# Mutating a minibinder against FliW

The target is flagellar assembly factor FliW from *Paenibacillus*.

Target sequence: MIISTSIWGDIEVNEKEVYRFEKGIPGFEETIEFVLLDQNEAPFYYLQSLQQKELSFVLVDPFIFYPEYEFELPDSETEELEIGSNLVVRSILTLHEQVENSTINLLAPLVFNPDNRQAKQVILHQTTYQTKHPLQPTKEDETIRSKEGE

Starting binder: GEDEVEPLEERVFRFRDRDGDEQVLIMTTHRRRRPDGIRLFHTIRGTRPVSVSEEAKQVVRRRTIARLRELMEERGSPLLLPV

Modelled complex:
Amino acid sequence: MIISTSIWGDIEVNEKEVYRFEKGIPGFEETIEFVLLDQNEAPFYYLQSLQQKELSFVLVDPFIFYPEYEFELPDSETEELEIGSNLVVRSILTLHEQVENSTINLLAPLVFNPDNRQAKQVILHQTTYQTKHPLQPTKEDETIRSKEGE
Amino acid sequence: GEDEVEPLEERVFRFRDRDGDEQVLIMTTHRRRRPDGIRLFHTIRGTRPVSVSEEAKQVVRRRTIARLRELMEERGSPLLLPV
């Protein structure tokens, strides 16, 4: 299928990459159909709205930045998404002008069911994860990151 | 006690260590059935023990950040203002 995007113009996409967010994404509830573009730019992905050509989210594989990232999806969430054997987890990356200051939302991952093409932003409970985690740990790494960013 | 662990996604990273030898790091996301849900977790393995060191994990992270910087410089900053 061919879709219109502000970033890439008209592009051809596989229908298997189209996902439906029945409740939308918080702050963007008016768009429910997105294409997940994962072509050759792993571990970065684009979640492009089919309804708003100017709306795209950058997604990452959270486990690359936080290898110890771990959480539980309760049955209420897995039943809503009709999760069988397959699922995909991505996290929204909030870009900063200085890329090193960008953050990952570990509190509310996106969960995709590739079998039925449903997806949802799931808010985790009983966790210390936050909506804004740095790409690198923040202790002494802030000084090191500043020097590396030069 | 859950015996049912299934891999979901595998990532393969290649890099050269300080001696110039090629090393491979394999990162796998898994799911495990729990009494009231599923647990998602991550494992890391290499072709040799040195491939799974904290230094190797940092190499992968730094390369990923550098790649993101390149992408932003090539395309500019698209409208990416999530909540």

Every structure and every effect on binding described here comes from computation rather than experiment.

## Round 1: Thr64Ala

Does Thr64Ala, in the binder's helix, favour binding or disfavour it?

Result: It favours predicted binding, and this variant becomes the baseline.

Alanine sits against the target's Pro43, Phe44 and Phe65, just as threonine does. A small nonpolar side chain plausibly suits this greasy patch better than one bearing a hydroxyl. Nearby, binder Arg67 trades its contact with target Phe44 for a salt bridge to Glu41.

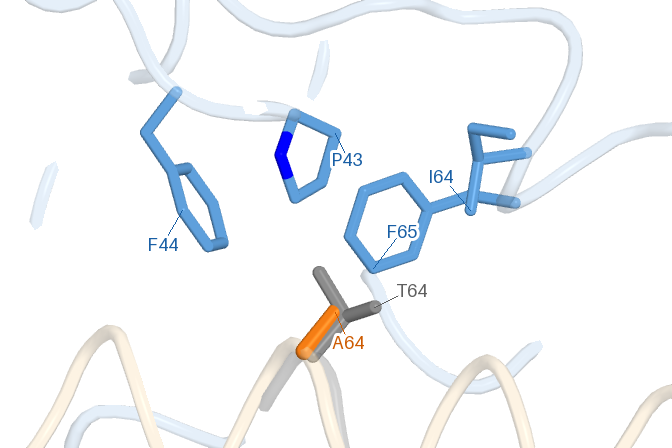
Thr64Ala is shown with the old side chain in gray, the new one in orange, and target Pro43, Phe44, Ile64 and Phe65 in blue. These views use one predicted model apiece and draw its polar contacts as dashes; the text goes by what most predictions agree on, which may be fewer bonds.

## Round 2: Glu9Pro + Leu81Ile

With Glu9Pro + Leu81Ile, does the binder become less sticky toward the target?

Result: Yes, it is predicted to be far less sticky, so the baseline stays.

In the binder's first strand, proline removes the salt bridge to target Arg90. In the tail, residue 81 moves from target Phe28 and Leu55 to Thr94 and Leu95. This round alone cannot separate the two effects.

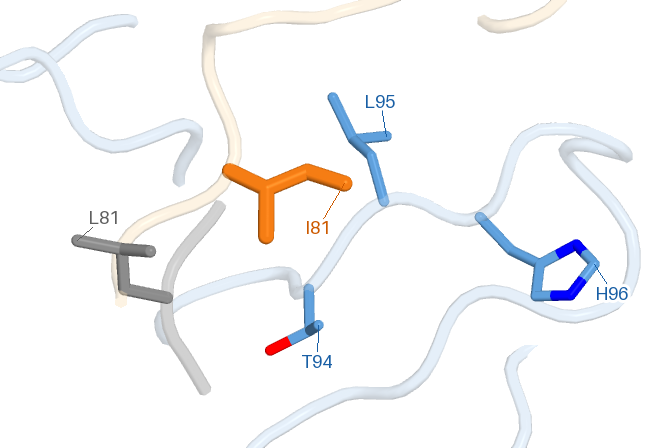
Leu81Ile appears near target Thr94, Leu95 and His96, with the old binder laid onto the new pose.

## Round 3: Met27Lys + Arg61Glu

What verdict would you give Met27Lys + Arg61Glu for binding the target?

Result: Very unfavourable; predicted binding falls steeply, and both are discarded.

In the baseline, second-strand Met27 touches target Ile64. Helix residue Arg61 hydrogen-bonds to the backbone of target Phe65, rests against Phe65 and Pro137, and pairs with Glu142. The variant cannot be placed reliably, so its contacts are unknown. Either a charge beside a hydrophobic residue or the charge reversal could be responsible.

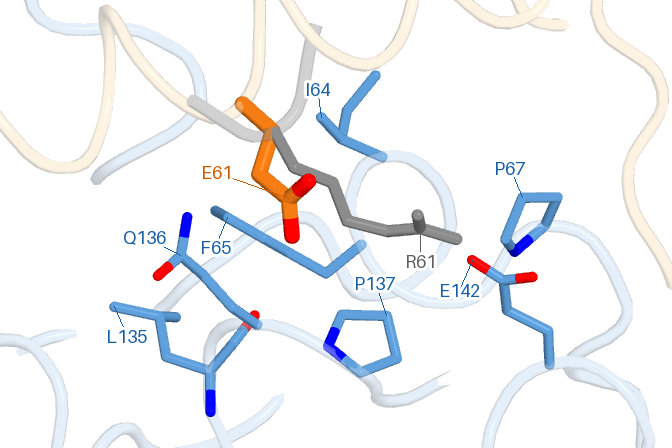
Arg61Glu is shown with target residues including Phe65, Pro137 and Glu142.

## Round 4: Glu22Pro + Asp36Asn

Does Glu22Pro + Asp36Asn help binding or hinder it?

Result: Neither, it seems; predicted binding is about level, and the baseline stands.

Binder position 22, in the second strand, has no lasting target contact in either form. Loop residue 36 hydrogen-bonds to target Asp75 backbone to backbone, which asparagine does as readily as aspartate.

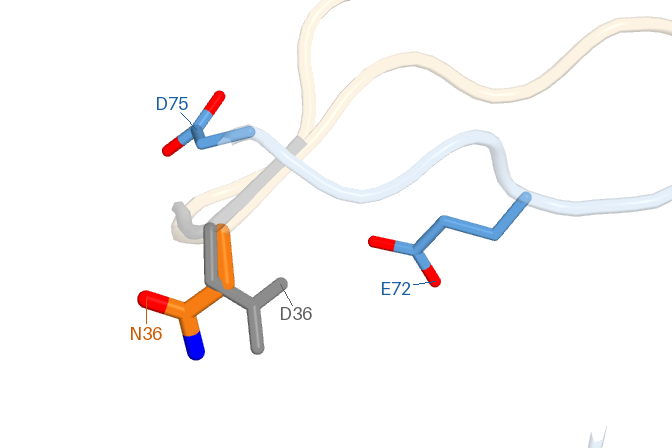
Asp36Asn is shown beside target Glu72 and Asp75.

## Round 5: Arg31Ala

Is the binder any less sticky with Arg31Ala?

Result: Yes, its modelled grip weakens, so arginine stays.

From the second strand, Arg31 hydrogen-bonds to the backbone of target Gly84. Alanine's side chain cannot donate that bond and only grazes target Leu87. The binder also loses Arg33's salt bridge to target Asp75 and some of Ile38's packing, suggesting that Arg31 steadies its neighbours.

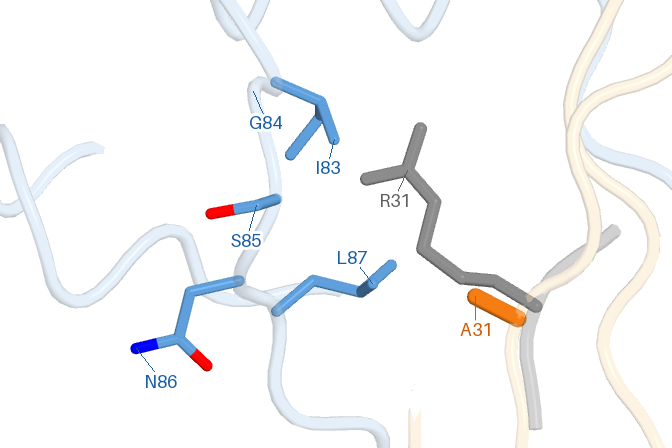
Arg31Ala is shown with the target loop from Ile83 to Leu87.

## Round 6: Glu9Pro

What is your verdict on Glu9Pro by itself?

Result: Strongly unfavourable; computed binding drops sharply, and the baseline holds.

The salt bridge to target Arg90 disappears, and proline merely brushes Asn86. Proline also lacks a backbone amide hydrogen and may distort the strand. This mutation is enough to produce a loss like that of round 2, without Leu81Ile.

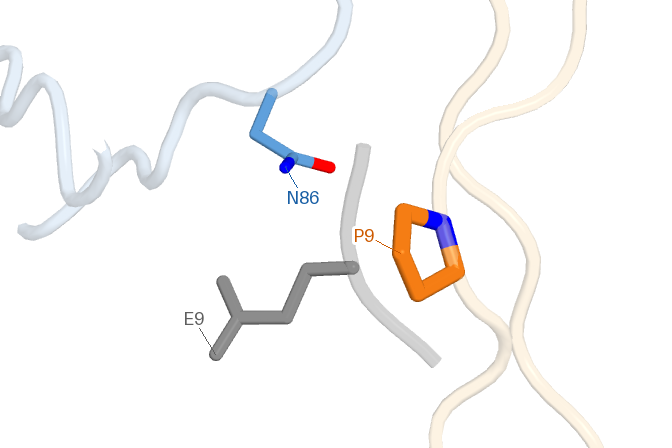
Glu9Pro appears near target Asn86, with the old binder superimposed on the new pose.

## Round 7: Arg69Tyr

Does Arg69Tyr, in the helix, favour binding or disfavour it?

Result: It disfavours predicted binding and is set aside.

Both side chains lie against target Val99, but only arginine forms a salt bridge with Glu100. The likely lesson is that packing alone does not replace the positive charge here.

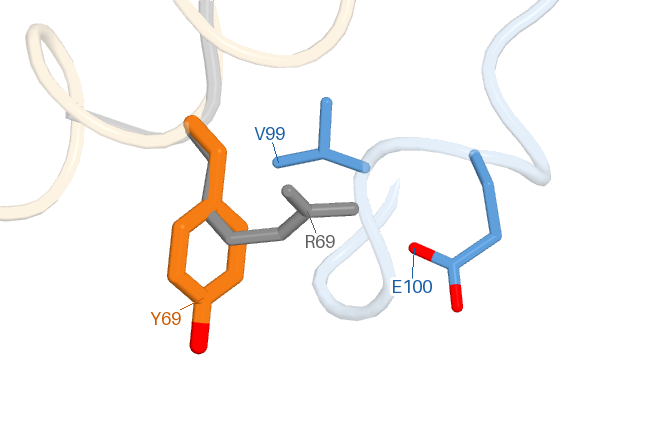
Arg69Tyr is shown with target Val99 and Glu100.

## Round 8: Gly37Glu

With Gly37Glu, does the binder lose stickiness?

Result: Yes, it is predicted to stick less well, and the baseline is unchanged.

Gly37 begins the third strand, lightly touching the target from Glu72 to Asp75. Glutamate finds no stable contact, the binder shifts, and its Arg39 loses a salt bridge to target Glu72. Repulsion from this acidic stretch is a reasonable explanation.

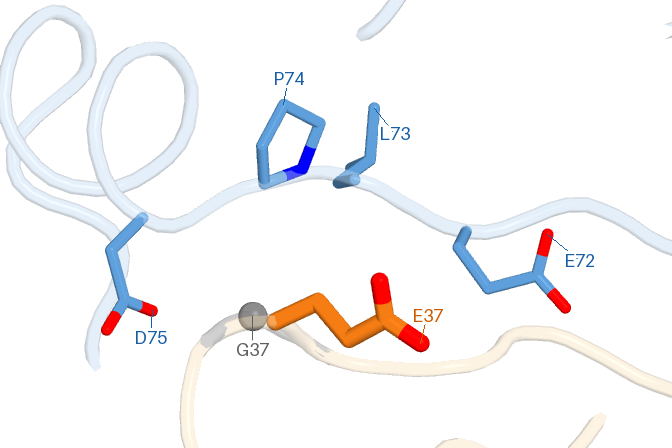
Gly37Glu is shown with target Glu72, Leu73, Pro74 and Asp75.

## Round 9: Arg61Tyr + Arg69Leu

How would you judge Arg61Tyr + Arg69Leu, both in the helix?

Result: Unfavourable; predicted binding goes down, and neither is kept.

Tyr61 leans on target Leu135 and Gln136 but gives up arginine's hydrogen bond to Phe65 and salt bridge to Glu142. Leu69 still meets target Val99 but cannot pair with Glu100. Both mutations sacrifice polar interactions, so either may contribute.

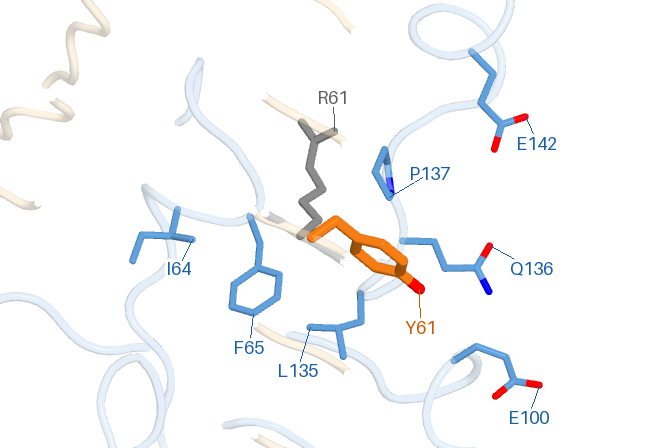
Arg61Tyr is shown with target residues including Phe65, Leu135, Gln136 and Glu142.

## Round 10: Ile38Ser

Does Ile38Ser work for binding or against it?

Result: Heavily against it in the prediction, so isoleucine stays.

Ile38, in the third strand, pairs its backbone with target Leu73 while its side chain nestles among Leu73, Thr78 and Leu87. Serine keeps none of this and only skims target Glu72 as the binder shifts. The hydrophobic side chain seems to hold the backbone pairing in place.

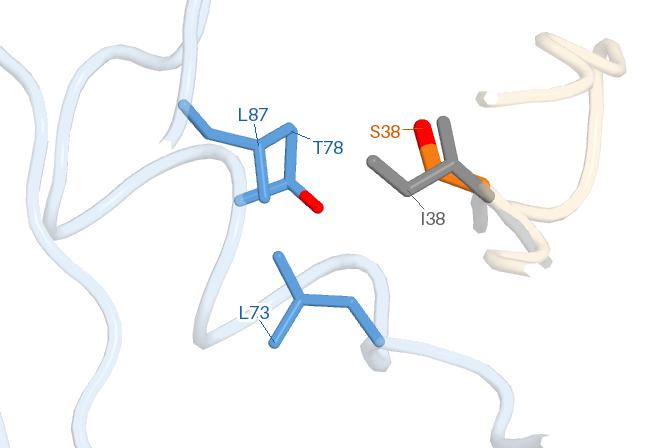
Ile38Ser is shown with target Leu73, Thr78 and Leu87.

## Round 11: Leu40Ala + Arg67Tyr

Does Leu40Ala + Arg67Tyr leave the binder less sticky?

Result: Yes, far less by computation, and the pair is dropped.

The baseline's Leu40 continues the strand pairing at target Phe71 and fits against Phe71, Leu73 and Leu87, while its Arg67 forms a salt bridge to target Glu41. No trustworthy arrangement emerges for the variant. Lost hydrophobic bulk and lost charge are both candidate causes.

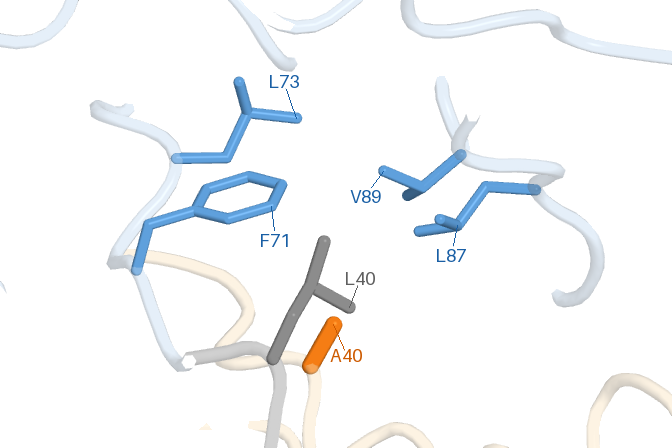
Leu40Ala is shown with target Phe71, Leu73, Leu87 and Val89.

## Round 12: Leu68Lys

What verdict does Leu68Lys deserve?

Result: Unfavourable; modelled binding declines, and leucine remains.

Leu68 reaches from the helix into a hydrophobic cluster of target Phe44, Leu93, Leu95 and Val99. With lysine, the binder sits differently and this residue meets target Glu97 instead. Burying a charge in that cluster is probably too costly.

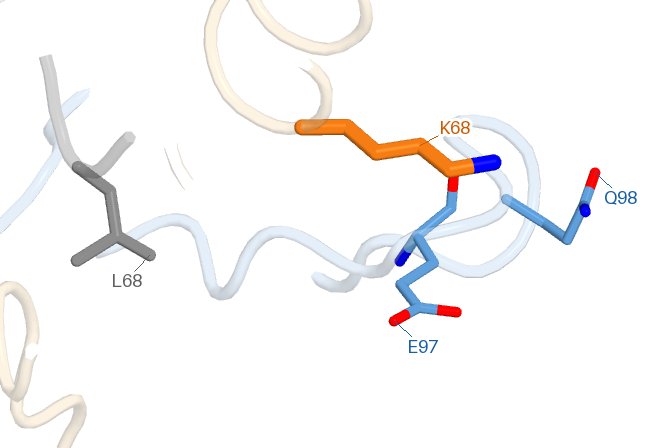
Leu68Lys appears near target Glu97 and Gln98, with the old binder laid onto the new pose.

## Round 13: Glu9Asp + Val83Ala

Does Glu9Asp + Val83Ala favour binding or disfavour it?

Result: It disfavours predicted binding, so the baseline stays.

Aspartate keeps the charge but is one carbon shorter, and the salt bridge to target Arg90 is lost. The binder's terminal residue 83 goes from no regular contact to a faint one with target Thr94. Reduced reach at position 9 is plausible as a cause, though not isolated.

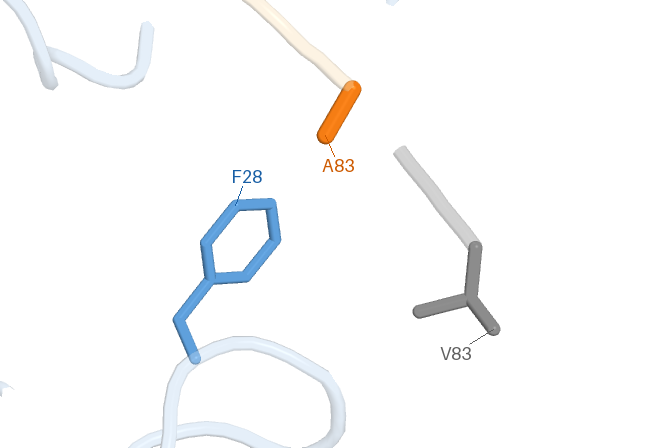
Val83Ala appears with target Phe28, the old binder overlaid on the new pose.

## Round 14: Leu40Phe

With Leu40Phe, does the binder become less sticky?

Result: Yes, it is expected to be much less sticky, and the mutation is rejected.

Phenylalanine retains the backbone bond to target Phe71 and the packing with Phe71 and Leu87, but loses Leu73. Binder Ile38 also parts from target Leu73 and Leu87. The ring may be too bulky for the space these two binder residues share.

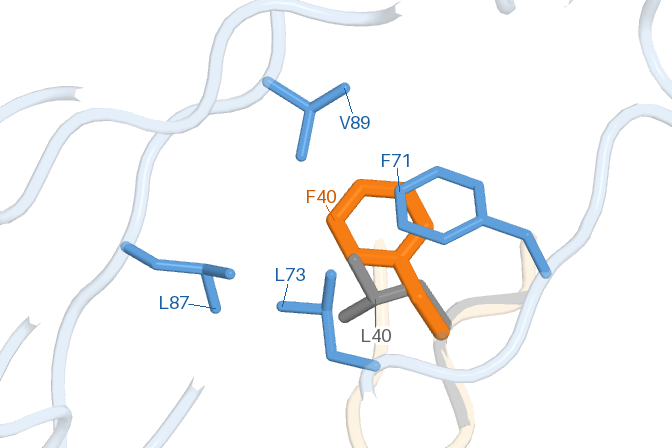
Leu40Phe is shown among target Phe71, Leu73, Leu87 and Val89.

## Round 15: Glu6Val

What verdict would you give Glu6Val?

Result: Neutral; predicted binding is essentially flat, and the baseline is retained.

Glu6, early in the first strand, has no persistent partner on the target, and valine only grazes target Ser85. The position appears too peripheral for this swap to matter.

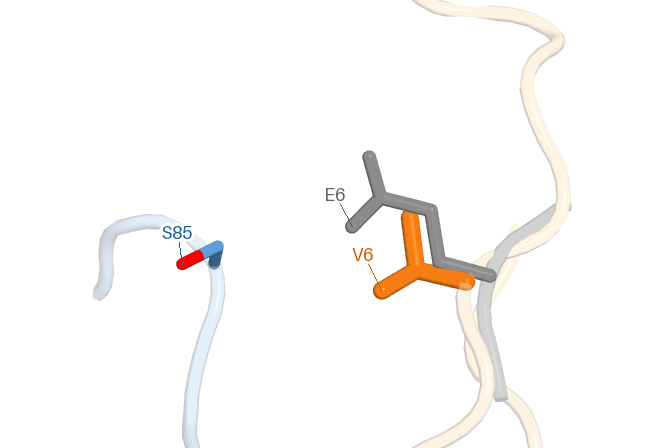
Glu6Val is shown near target Ser85.

## Round 16: Arg11Asn

Does Arg11Asn strengthen binding or weaken it?

Result: Neither, by the prediction, so it is not adopted.

Both versions of this first-strand residue touch target Ile64. Asparagine loses the salt bridge to target Asp61 but also removes a positive charge close to target Arg90. Those effects may roughly cancel.

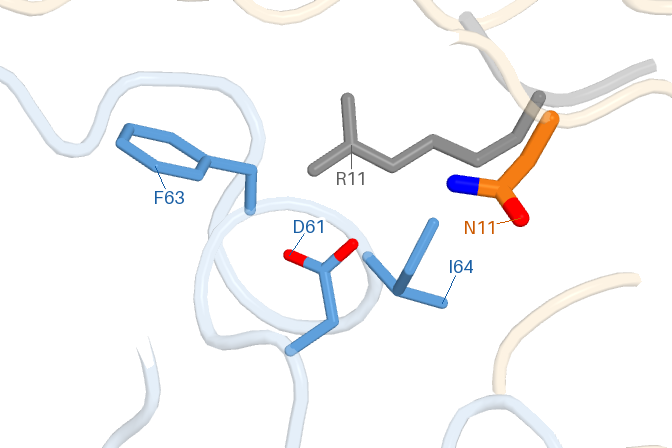
Arg11Asn is shown with target Asp61, Phe63 and Ile64.

## Round 17: Glu70Arg

Does Glu70Arg make the binder less sticky?

Result: No, it is predicted to be stickier, and Glu70Arg joins Thr64Ala in the baseline.

This helix position has no steady target contact before or after, so direct contacts do not explain the gain. The binder shifts: its Arg67 gains packing with target Glu41 and a hydrogen bond to the backbone of Ala42, and its Leu71 reaches target Phe44. Added positive charge may suit the acidic target at longer range.

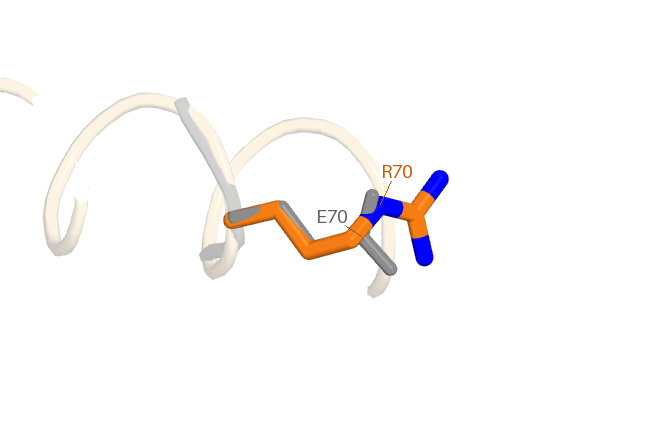
Glu70Arg is shown with no target residue close enough to be drawn.

## Round 18: Glu9Gln + Ala64Trp

What is your verdict on Glu9Gln + Ala64Trp?

Result: Unfavourable; computed binding falls below the new baseline, and both are left out.

Neutral glutamine loses the salt bridge to target Arg90. Tryptophan keeps alanine's partners and adds target Ala42, but binder Leu71 and Met72 lose their contacts with target Phe44 and Leu95, respectively. The missing charge, crowding under the helix, or both could be at fault.

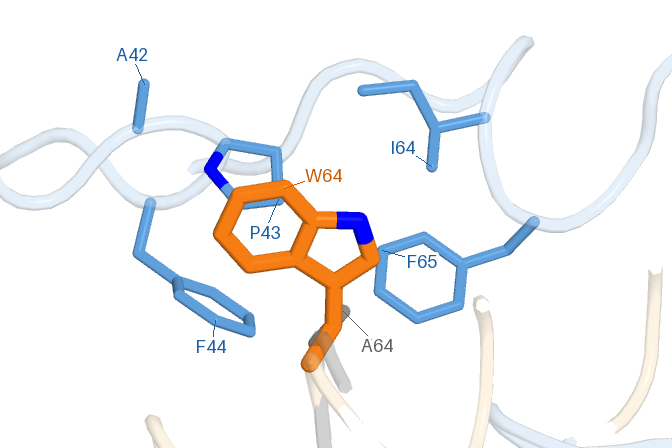
Ala64Trp is shown with target Ala42, Pro43, Phe44, Ile64 and Phe65.

## Round 19: Gly37Ala + Leu40Ile

Does Gly37Ala + Leu40Ile favour binding or disfavour it?

Result: It favours predicted binding, and both enter the baseline.

Where glycine makes only glancing contact, Ala37 rests against target Glu72 and hydrogen-bonds through its backbone to Asp75. Ile40 keeps leucine's backbone bond and its packing with target Phe71 and Leu87, and adds Leu73, which leucine no longer reaches in the preceding baseline. These modest changes of shape seem to tighten the third strand's fit, though neither can be credited alone.

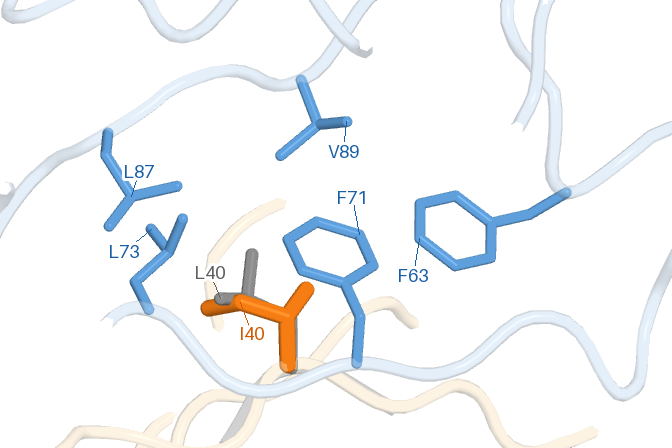
Leu40Ile is shown with target Phe63, Phe71, Leu73, Leu87 and Val89.

## What does FliW want from a binder?

The best design carries Gly37Ala + Leu40Ile + Thr64Ala + Glu70Arg and is predicted to bind far better than the starting binder, with a confidently modelled interface.

Final binder: GEDEVEPLEERVFRFRDRDGDEQVLIMTTHRRRRPDAIRIFHTIRGTRPVSVSEEAKQVVRRRAIARLRRLMEERGSPLLLPV

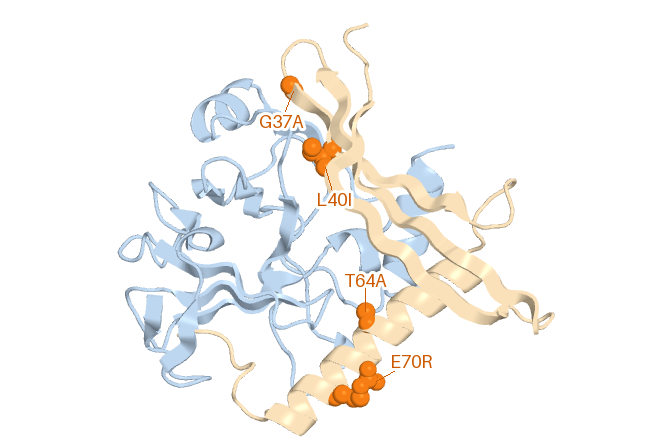
The final complex is shown with the target in pale blue, the binder in pale orange, and side chains that differ from the start as orange spheres.

First, the predictions favour a binder strand that pairs with the target's backbone from Phe71 to Asp75, supported by aliphatic side chains at binder positions 38 and 40. Isoleucine at both, with a small, uncharged alanine at 37, is the best combination tried. Serine at 38, phenylalanine at 40 and glutamate at 37 are choices to avoid.

Second, they favour a helix that presents a nonpolar face to target Phe44, Phe65 and their neighbours. That means a small alanine at binder position 64 and leucine rather than lysine at 68. Arginine is preferred to glutamate at 70, although it has no steady partner.

Third, they favour long, charged side chains around these patches: binder Glu9 for target Arg90, binder Arg31 for the backbone of target Gly84, and binder Arg69 for target Glu100. Proline at 9 is especially costly. Binder Arg61 and Arg67 also look worth keeping, though each is changed only alongside another mutation. The predictions leave the most room at binder positions 6, 11, 22 and 36, where the substitutions tried make little difference.